# Shaping a nanobody against a Microvirga DUF6894 protein

The target is a DUF6894 domain-containing protein from Microvirga, possibly just one domain of the full protein. Its binding site spans a helix, a strand and the loop that follows the strand.

Target sequence: MSSRYYFNLTDGNQIICDDEGLQLADINTAVGYATKAIEELRAEAPSPSEEWLGWRMEITNGTGEVVWVIPLEPWPLRACSLH

Starting nanobody: QVQLVESGGGLVQAGGSLRLSCAASGRTDSIIAVGWFRQAPGKEREIVGAIIWNVDVAYYADSVRGRVTISRDYAQNTVYLQMNSLKPEDTAVYYCAANVADESSGEFYEDDYDYWGQGTQVTVSS

Modelled complex:
């Protein structure tokens, strides 16, 4: 069954909410859509690493549960792991 | 369930190239991402890069950026790691790993991956 997914942007302090969402077949499709959209944003930004530092896209389902997170930076910091 | 099998490891001279394969089977339609990891003797396992299964987008760790390429063959459910300009420091066991939507929520960290292959040894001689 298809589900509605919402694509919110946040830096932890601010949230840009997607109030409409998209009806998509599954989360695989939602992650693919979001990944492509972020790649397009990165290609258009003059200084993407500085402008989008700390920002991420959070994909939620219809109940508001965050089901996937994609950083807007090309690769997130890994040195802060708390193993 | 998802099963992963790595192949293509071996001995190679410094400066050489090697292509690793990760064949996926089982519920491959549920995979969101496939990652490549490596573990050198006495070191922690580290990510090399990852590819999003249903789009042609890959991410790479800084330590290998410019020297590796991750790609997918949709017809064979196989992910490749092409490594070029190999150095002795690249000597490690290489693992592929996969995640699925209902068991994970990201693709950048080891803890995001639930299914792992057995590993394939890559040895780079000087």
């Amino acid at each position: 069954m298809s589900s509605r997914y919402y694509f919110n942007l946040t830096d932890g302090n601010q949230i840009i909410c997607d109030d409409e969402g998209l009806q998509l077949a599954d989360i695989n499709t939602a992650v693919g859509y979001a990944t492509k959209a972020i790649e397009e944003l990165r290609a258009e930004a003059p200084s993407p690493s500085e402008e989008w530092l700390g920002w991420r896209m959070e994909i939620t389902n219809g109940t508001g549960e965050v089901v996937w997170v994609i950083p807007l930076e090309p690769w997130p910091l890994r040195a802060c792991s708390l193993h | 369930q998802v099963q992963l099998v790595e192949s293509g490891g071996g001995l190679v001279q410094a400066g050489g190239s090697l292509r690793l394969s990760c064949a996926a089977s089982g519920r491959t339609d549920s995979i969101i991402a496939v990652g490549w990891f490596r573990q050198a003797p006495g070191k922690e396992r580290e990510i090399v890069g990852a590819i999003i299964w249903n789009v042609d987008v890959a991410y790479y760790a800084d330590s290998v950026r410019g020297r590796v390429t991750i790609s997918r063959d949709y017809a064979q459910n196989t992910v490749y790691l092409q490594m070029n300009s190999l150095k002795p420091e690249d000597t490690a066991v290489y693992y592929c790993a996969a995640n699925v939507a209902d068991e994970s929520s990201g693709e950048f960290y080891e803890d995001d991956y639930d299914y792992w292959g057995q590993g394939t040894q890559v040895t780079v001689s000087s």

Every structure and outcome here comes from computation, with no affinity measured. Each candidate is compared with the template, the best design so far. Numbering runs sequentially along each chain, without an antibody scheme, and residues belong to the nanobody unless marked as the target's.

## CDR2 and the target helix

The first candidate is I52T+N54H+A101K. In CDR2, I52 grazes target V31 and T35, and N54 hydrogen-bonds to the backbone of target N28; in CDR3, A101 brushes target I27 and N28. The predicted effect is strongly negative, and no reliable pose emerges. Histidine may not reproduce the asparagine's bond, though any of the changes could be responsible.

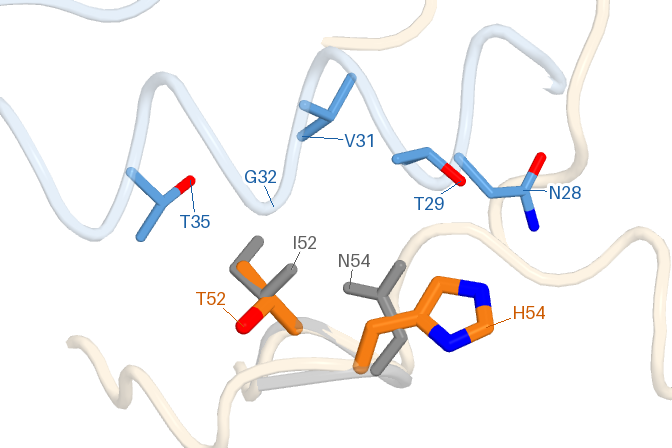
N54H and I52T overlaid on the template's pose near target N28, V31 and T35, with old side chains gray, new ones orange and target residues blue. Dashes in these pictures mark polar contacts in a single prediction; the text counts only contacts that most of the models share.

V55K+Y59M+G106F alters V55, which rests on target G32, T35 and K36, and Y59, which leans on target W75. G106, in CDR3, skims target W68 and V69. This candidate underperforms badly in silico, with its placement uncertain. A lysine beside target K36 could bring charge repulsion.

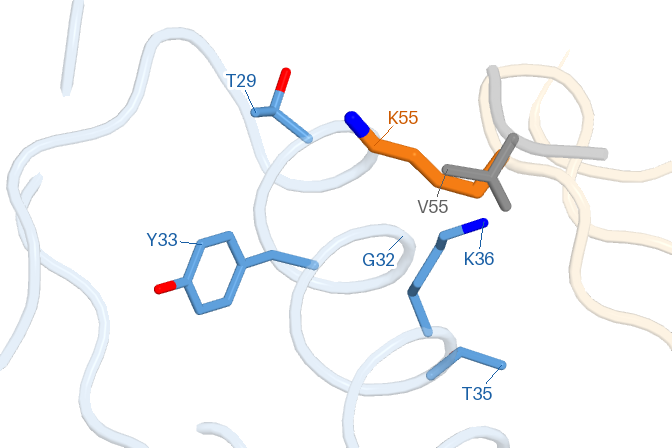
V55K beside target G32, T35 and K36.

## CDR3 and CDR2 across strand, loop and helix

In I52V+S105G+F108V, I52 has only its light helix contact, S105 pairs backbone to backbone with target V69, and F108 lies against target P71, W75 and P76. The set is predicted to weaken binding. No dependable pose results, but valine would probably cover less of that ring-rich surface than phenylalanine.

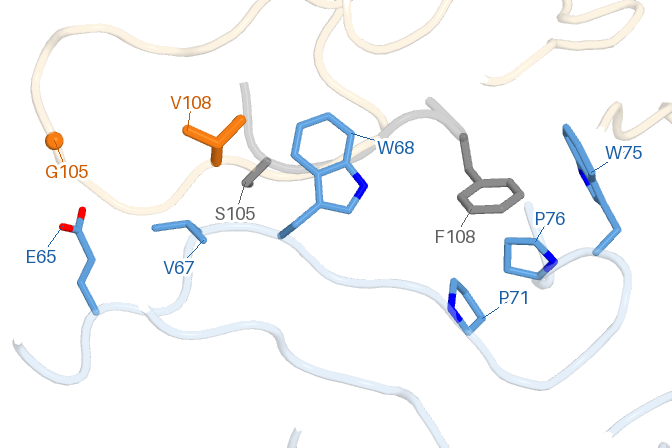
F108V and S105G overlaid on the template's pose near target W68, P71, W75 and P76.

Next, V55L+N99A+F108T changes the valine on the helix, the phenylalanine on the loop and N99, which just reaches target W68. Predicted binding weakens sharply, and the complex is too uncertain to read. Losing the aromatic ring at 108 is again a plausible cost.

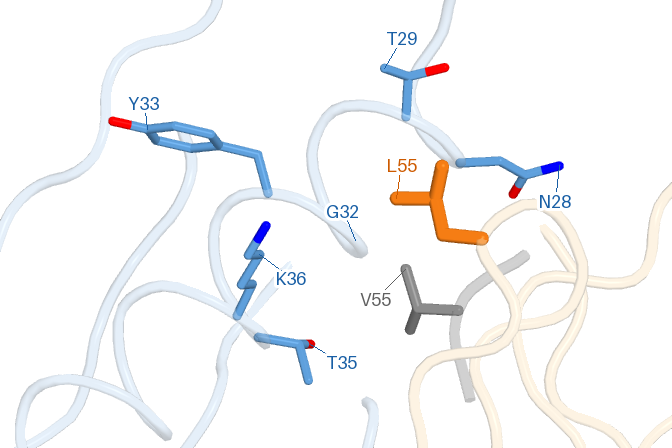
V55L near target G32, T35 and K36.

S30T+V55L+Y59L involves S30 in CDR1, at the edge of target N28, along with V55 on the helix and Y59 on target W75. The predicted effect is heavily negative, with no trustworthy pose. Leucine at 55 may fit the helix poorly, but it is never tested alone.

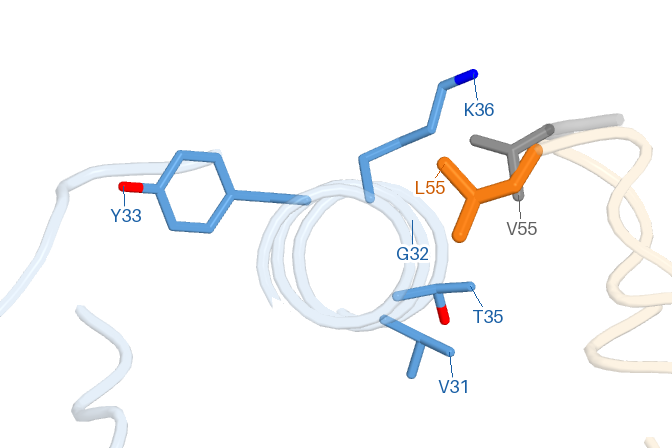
V55L overlaid on the template's pose beside target G32, T35 and K36.

## CDR1 and CDR3 around target N28 and W68

I31L+N99H+Y109F touches both ends of the site. I31 makes a backbone hydrogen bond to target N28, N99 grazes target W68, and Y109 hydrogen-bonds to the backbone of target L77. The candidate underperforms in silico. Its pose is unresolved, so contacts cannot explain the result.

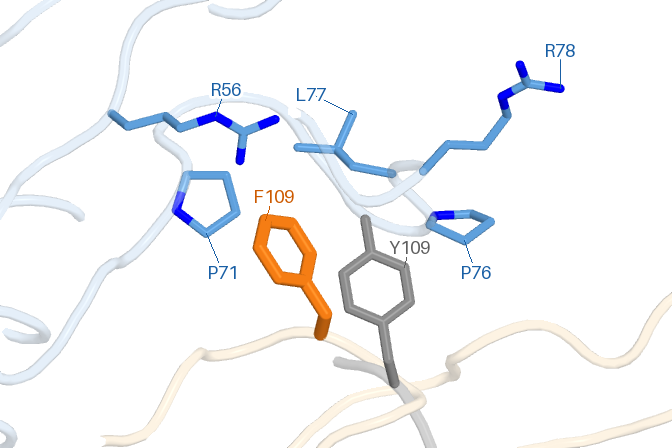
Y109F near target P76, L77 and R78.

S30T+G106P+Y109F combines the same change at 109 with replacements for S30, lightly touching target N28, and G106, lightly touching the strand. It is predicted to weaken binding greatly, and no clear pose forms. Proline restricts the backbone and lacks an amide hydrogen, which could hinder pairing with a strand.

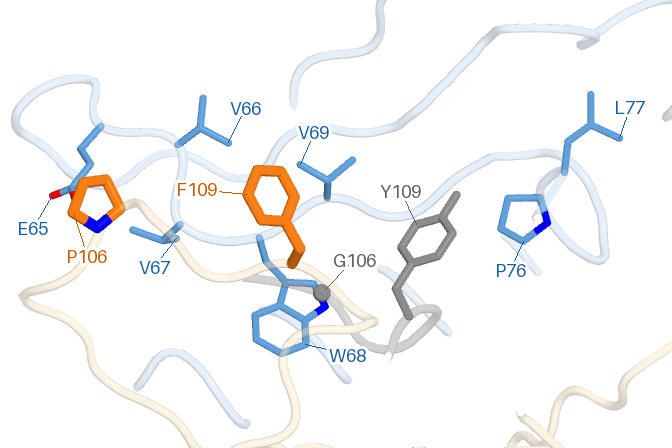
Y109F and G106P overlaid on the template's pose near target W68, V69 and L77.

In I32V+E107G+F108R, I32 sits against target V31 and W68, E107 both hydrogen-bonds to and rests on target W68, and F108 covers the loop. The predicted effect is negative. With no reliable structure, one can only suspect that charged arginine is a poor substitute for a ring among prolines and tryptophan.

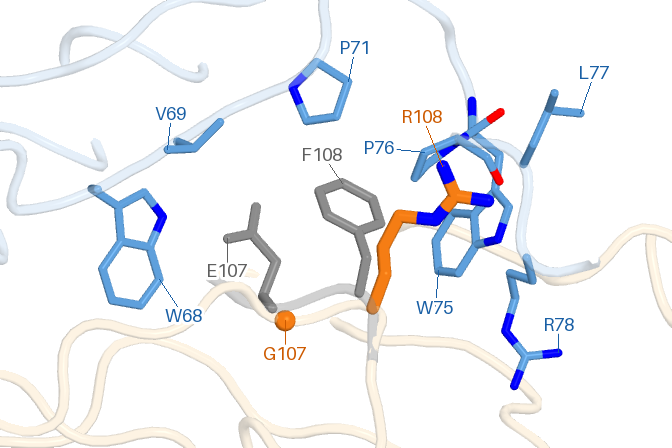
F108R and E107G overlaid on the template's pose near target W68, P71 and W75.

S105R+E107G+F108Y is confined to CDR3, where S105 pairs with target V69, E107 engages target W68, and F108 meets target P71, W75 and P76. It is predicted to strengthen binding greatly and becomes the template.

R105 keeps the backbone bond and adds packing on target V66 and V67, probably through the nonpolar stem of its side chain. G107 only brushes target W68 and W75, while Y108 packs against target I70, P71 and W75 and makes a backbone hydrogen bond to the last. The pose shifts: I52 settles on target V31 and G32, and W53 gains a backbone bond to target N28, while N54 loses its bond and V55 its packing on target G32 and T35. Glycine may give CDR3 the freedom to reseat, but no single change can be credited.

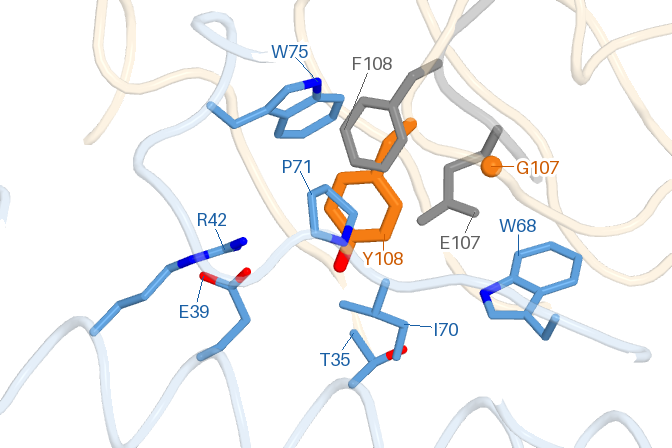
F108Y and E107G near target W68, I70, P71 and W75.

## The helix face and target P71

I52H+V55Y+Y108M replaces I52, now against target V31 and G32, V55, now only skimming target N28, T29 and G32, and Y108, on target I70, P71 and W75. The candidate falls far short of the template in silico and has no dependable pose. Histidine may fit the nonpolar helix patch poorly, and methionine gives up the flat ring at 108.

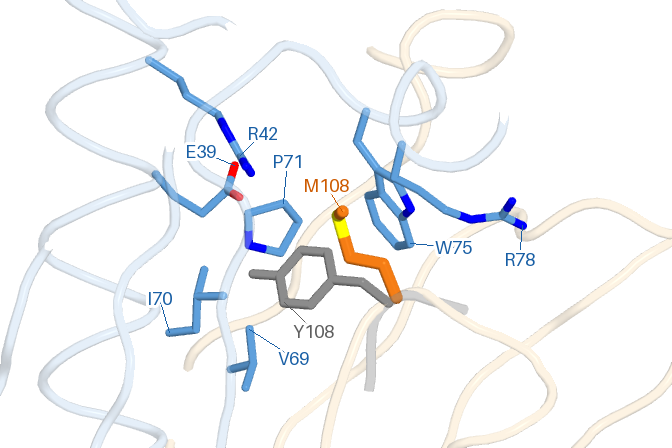
Y108M overlaid on the template's pose near target I70, P71 and W75.

I32V+Y59W+Y109F keeps each side chain in its chemical family. I32 contacts target I27, V31 and W68, Y59 lies on target T35, E39 and W75, and Y109 just reaches target P71. The candidate outperforms the template in silico and replaces it.

V32 now packs on target N28 and W68, W59 on target T35, E39 and P71, and F109 on target P71. Framework D62 gains a salt bridge with target R42. R105 trades its backbone bond with target V69 for packing, G106 gains a backbone bond to target V67, and Y108 now hydrogen-bonds to target T35. Better aromatic coverage of the proline may explain the gain. I32V and Y109F both appeared in earlier underperforming sets, which shows why a group's result cannot be assigned to each member.

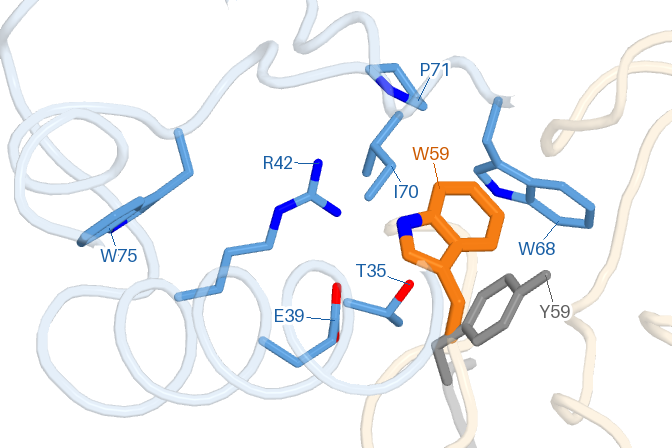
Y59W near target T35, E39 and P71.

## The strand edge and the space beside the helix

V57A+R105W+G106A changes V57, on target G32, T35 and K36, R105, along target V66, V67 and V69, and G106, backbone-paired with target V67 and V69. The predicted effect is strongly negative, and the pose is uncertain. Alanine offers less surface at 57, and even a methyl group at 106 might disturb the pairing.

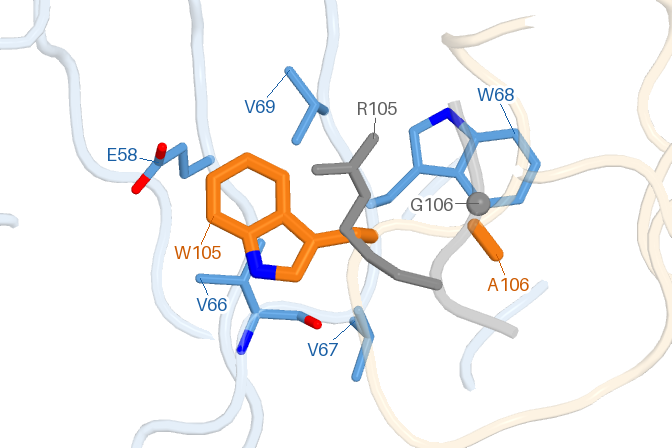
R105W and G106A overlaid on the template's pose along target V66, V67 and V69.

W59Y+G106S+Y108R replaces the tryptophan spanning target T35, E39 and P71, the strand-pairing glycine, and Y108, which bonds to target T35 and packs on target W68, I70 and P71. Modelled binding weakens markedly, with no credible placement. Arginine again seems ill suited to this largely nonpolar spot, and serine may crowd the strand.

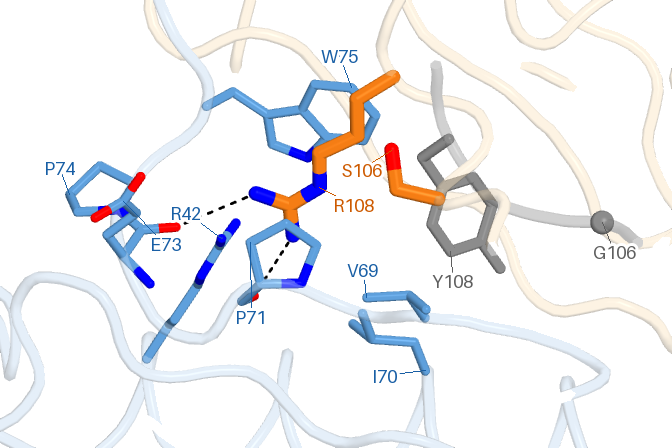
Y108R and G106S near target V69, I70 and P71.

In V32H+I52Q+G107Y, V32 rests on target N28 and W68, I52 on target N28, V31 and G32, and G107 lightly meets target W68 and V69. This set underperforms by a wide margin in silico. Its contacts are unresolved, but it puts polar groups at packing positions and a bulky ring where there was no side chain.

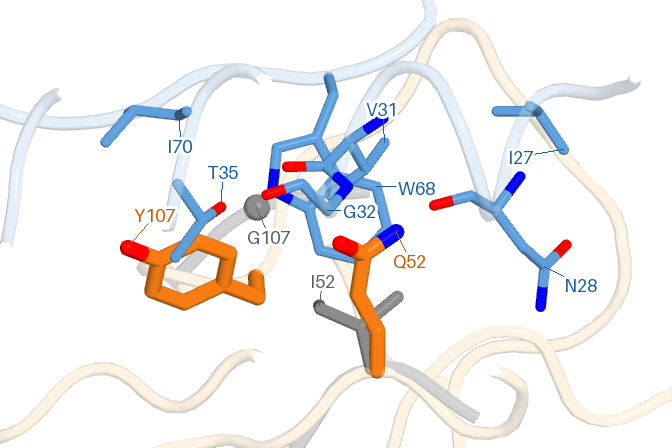
I52Q and G107Y overlaid on the template's pose near target V31, G32 and W68.

V57I+Y108F+Y113N alters V57 on the helix, Y108 between helix and strand, and Y113, a CDR3 residue with no stable target contact. It is predicted to weaken binding substantially and yields no reliable pose. Phenylalanine lacks the hydroxyl that probably bonds to target T35, although the other changes may also matter.

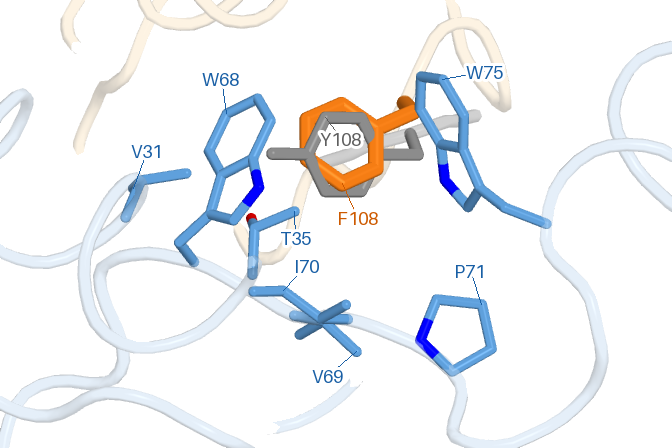
Y108F near target T35, W68, I70 and P71.

## From target N28 across to P71

I52N+W59Y+F109Y changes I52 on the helix and reverts W59 and F109, both against target P71. The predicted effect is negative and large, with the pose left unclear. An earlier template held a pose with both tyrosines, so suspicion falls partly on polar asparagine at 52.

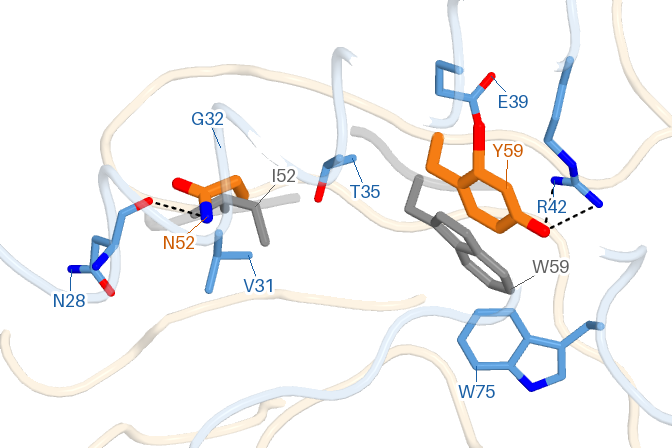
W59Y and I52N near target V31, G32, T35 and E39.

I52L+W59Y+Y108R exchanges I52, on target N28, V31 and G32, together with W59 and Y108, which both touch target T35 and P71. Once more the candidate underperforms severely in silico, without a usable pose. Leucine stays nonpolar, so the altered rings are plausible culprits, though shape at 52 could count too.

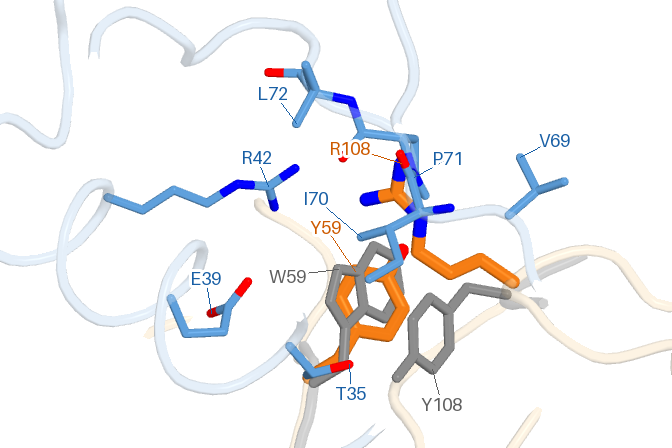
Y108R and W59Y overlaid on the template's pose near target T35, E39 and P71.

I31K+Y108F+F109L replaces I31, backbone-bonded to target N28, Y108, bonded to target T35, and F109, on target P71. It is predicted to weaken binding greatly. K31 makes no lasting contact, and L109 only grazes target P71. F108 still packs on target I70 and P71 and gains a backbone bond with target V69, but loses target T35 and W68. I52 also loses its packing on target N28 and G32, and W53 its bond to target N28, suggesting a looser hold on the helix.

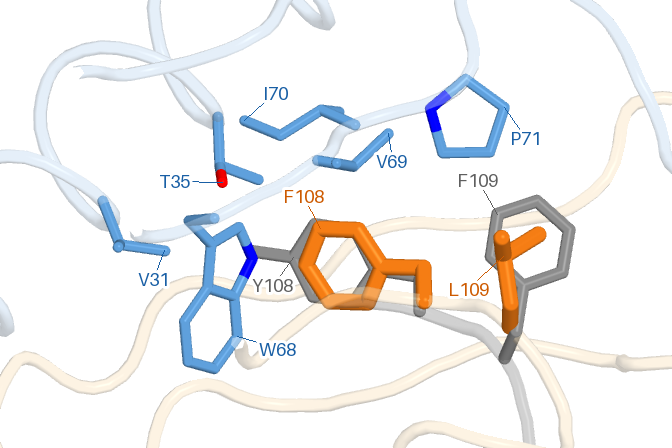
Y108F and F109L near target T35, I70 and P71.

## What the target favors

The best design carries I32V+Y59W+S105R+E107G+F108Y+Y109F. It far outperforms the starting nanobody in silico, and its predicted interface is moderately confident.

Final nanobody: QVQLVESGGGLVQAGGSLRLSCAASGRTDSIVAVGWFRQAPGKEREIVGAIIWNVDVAWYADSVRGRVTISRDYAQNTVYLQMNSLKPEDTAVYYCAANVADESRGGYFEDDYDYWGQGTQVTVSS

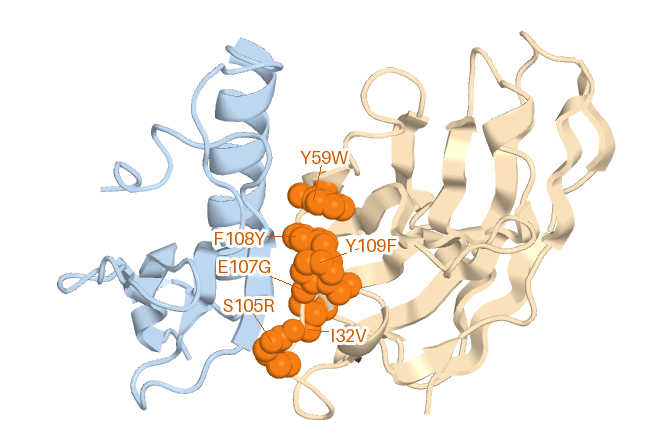
The final complex, with the target pale blue, the nanobody pale orange and side chains that differ from the start as orange spheres.

On the helix, the predictions favor compact nonpolar side chains, I52 and V57, around target G32, with backbone bonds from I31 and W53 to target N28. V32, A33 and N99 pack on target W68. Along the strand, they favor a long side chain at 105 over the target's valines, followed by glycines, with G106 pairing to the target's backbone.

Around target P71 they favor aromatic rings: W59, F109 and Y108, which also hydrogen-bonds to target T35. At the rim, framework D62 and R65 form salt bridges with target R42 and E39 respectively, though R65 also lies near the like charge of target R42.

The predictions disfavor sets that remove the ring at 108, strip its hydroxyl, add a side chain at 106 or make 52 polar. Since every change was tested alongside others, these preferences remain inferences about combinations.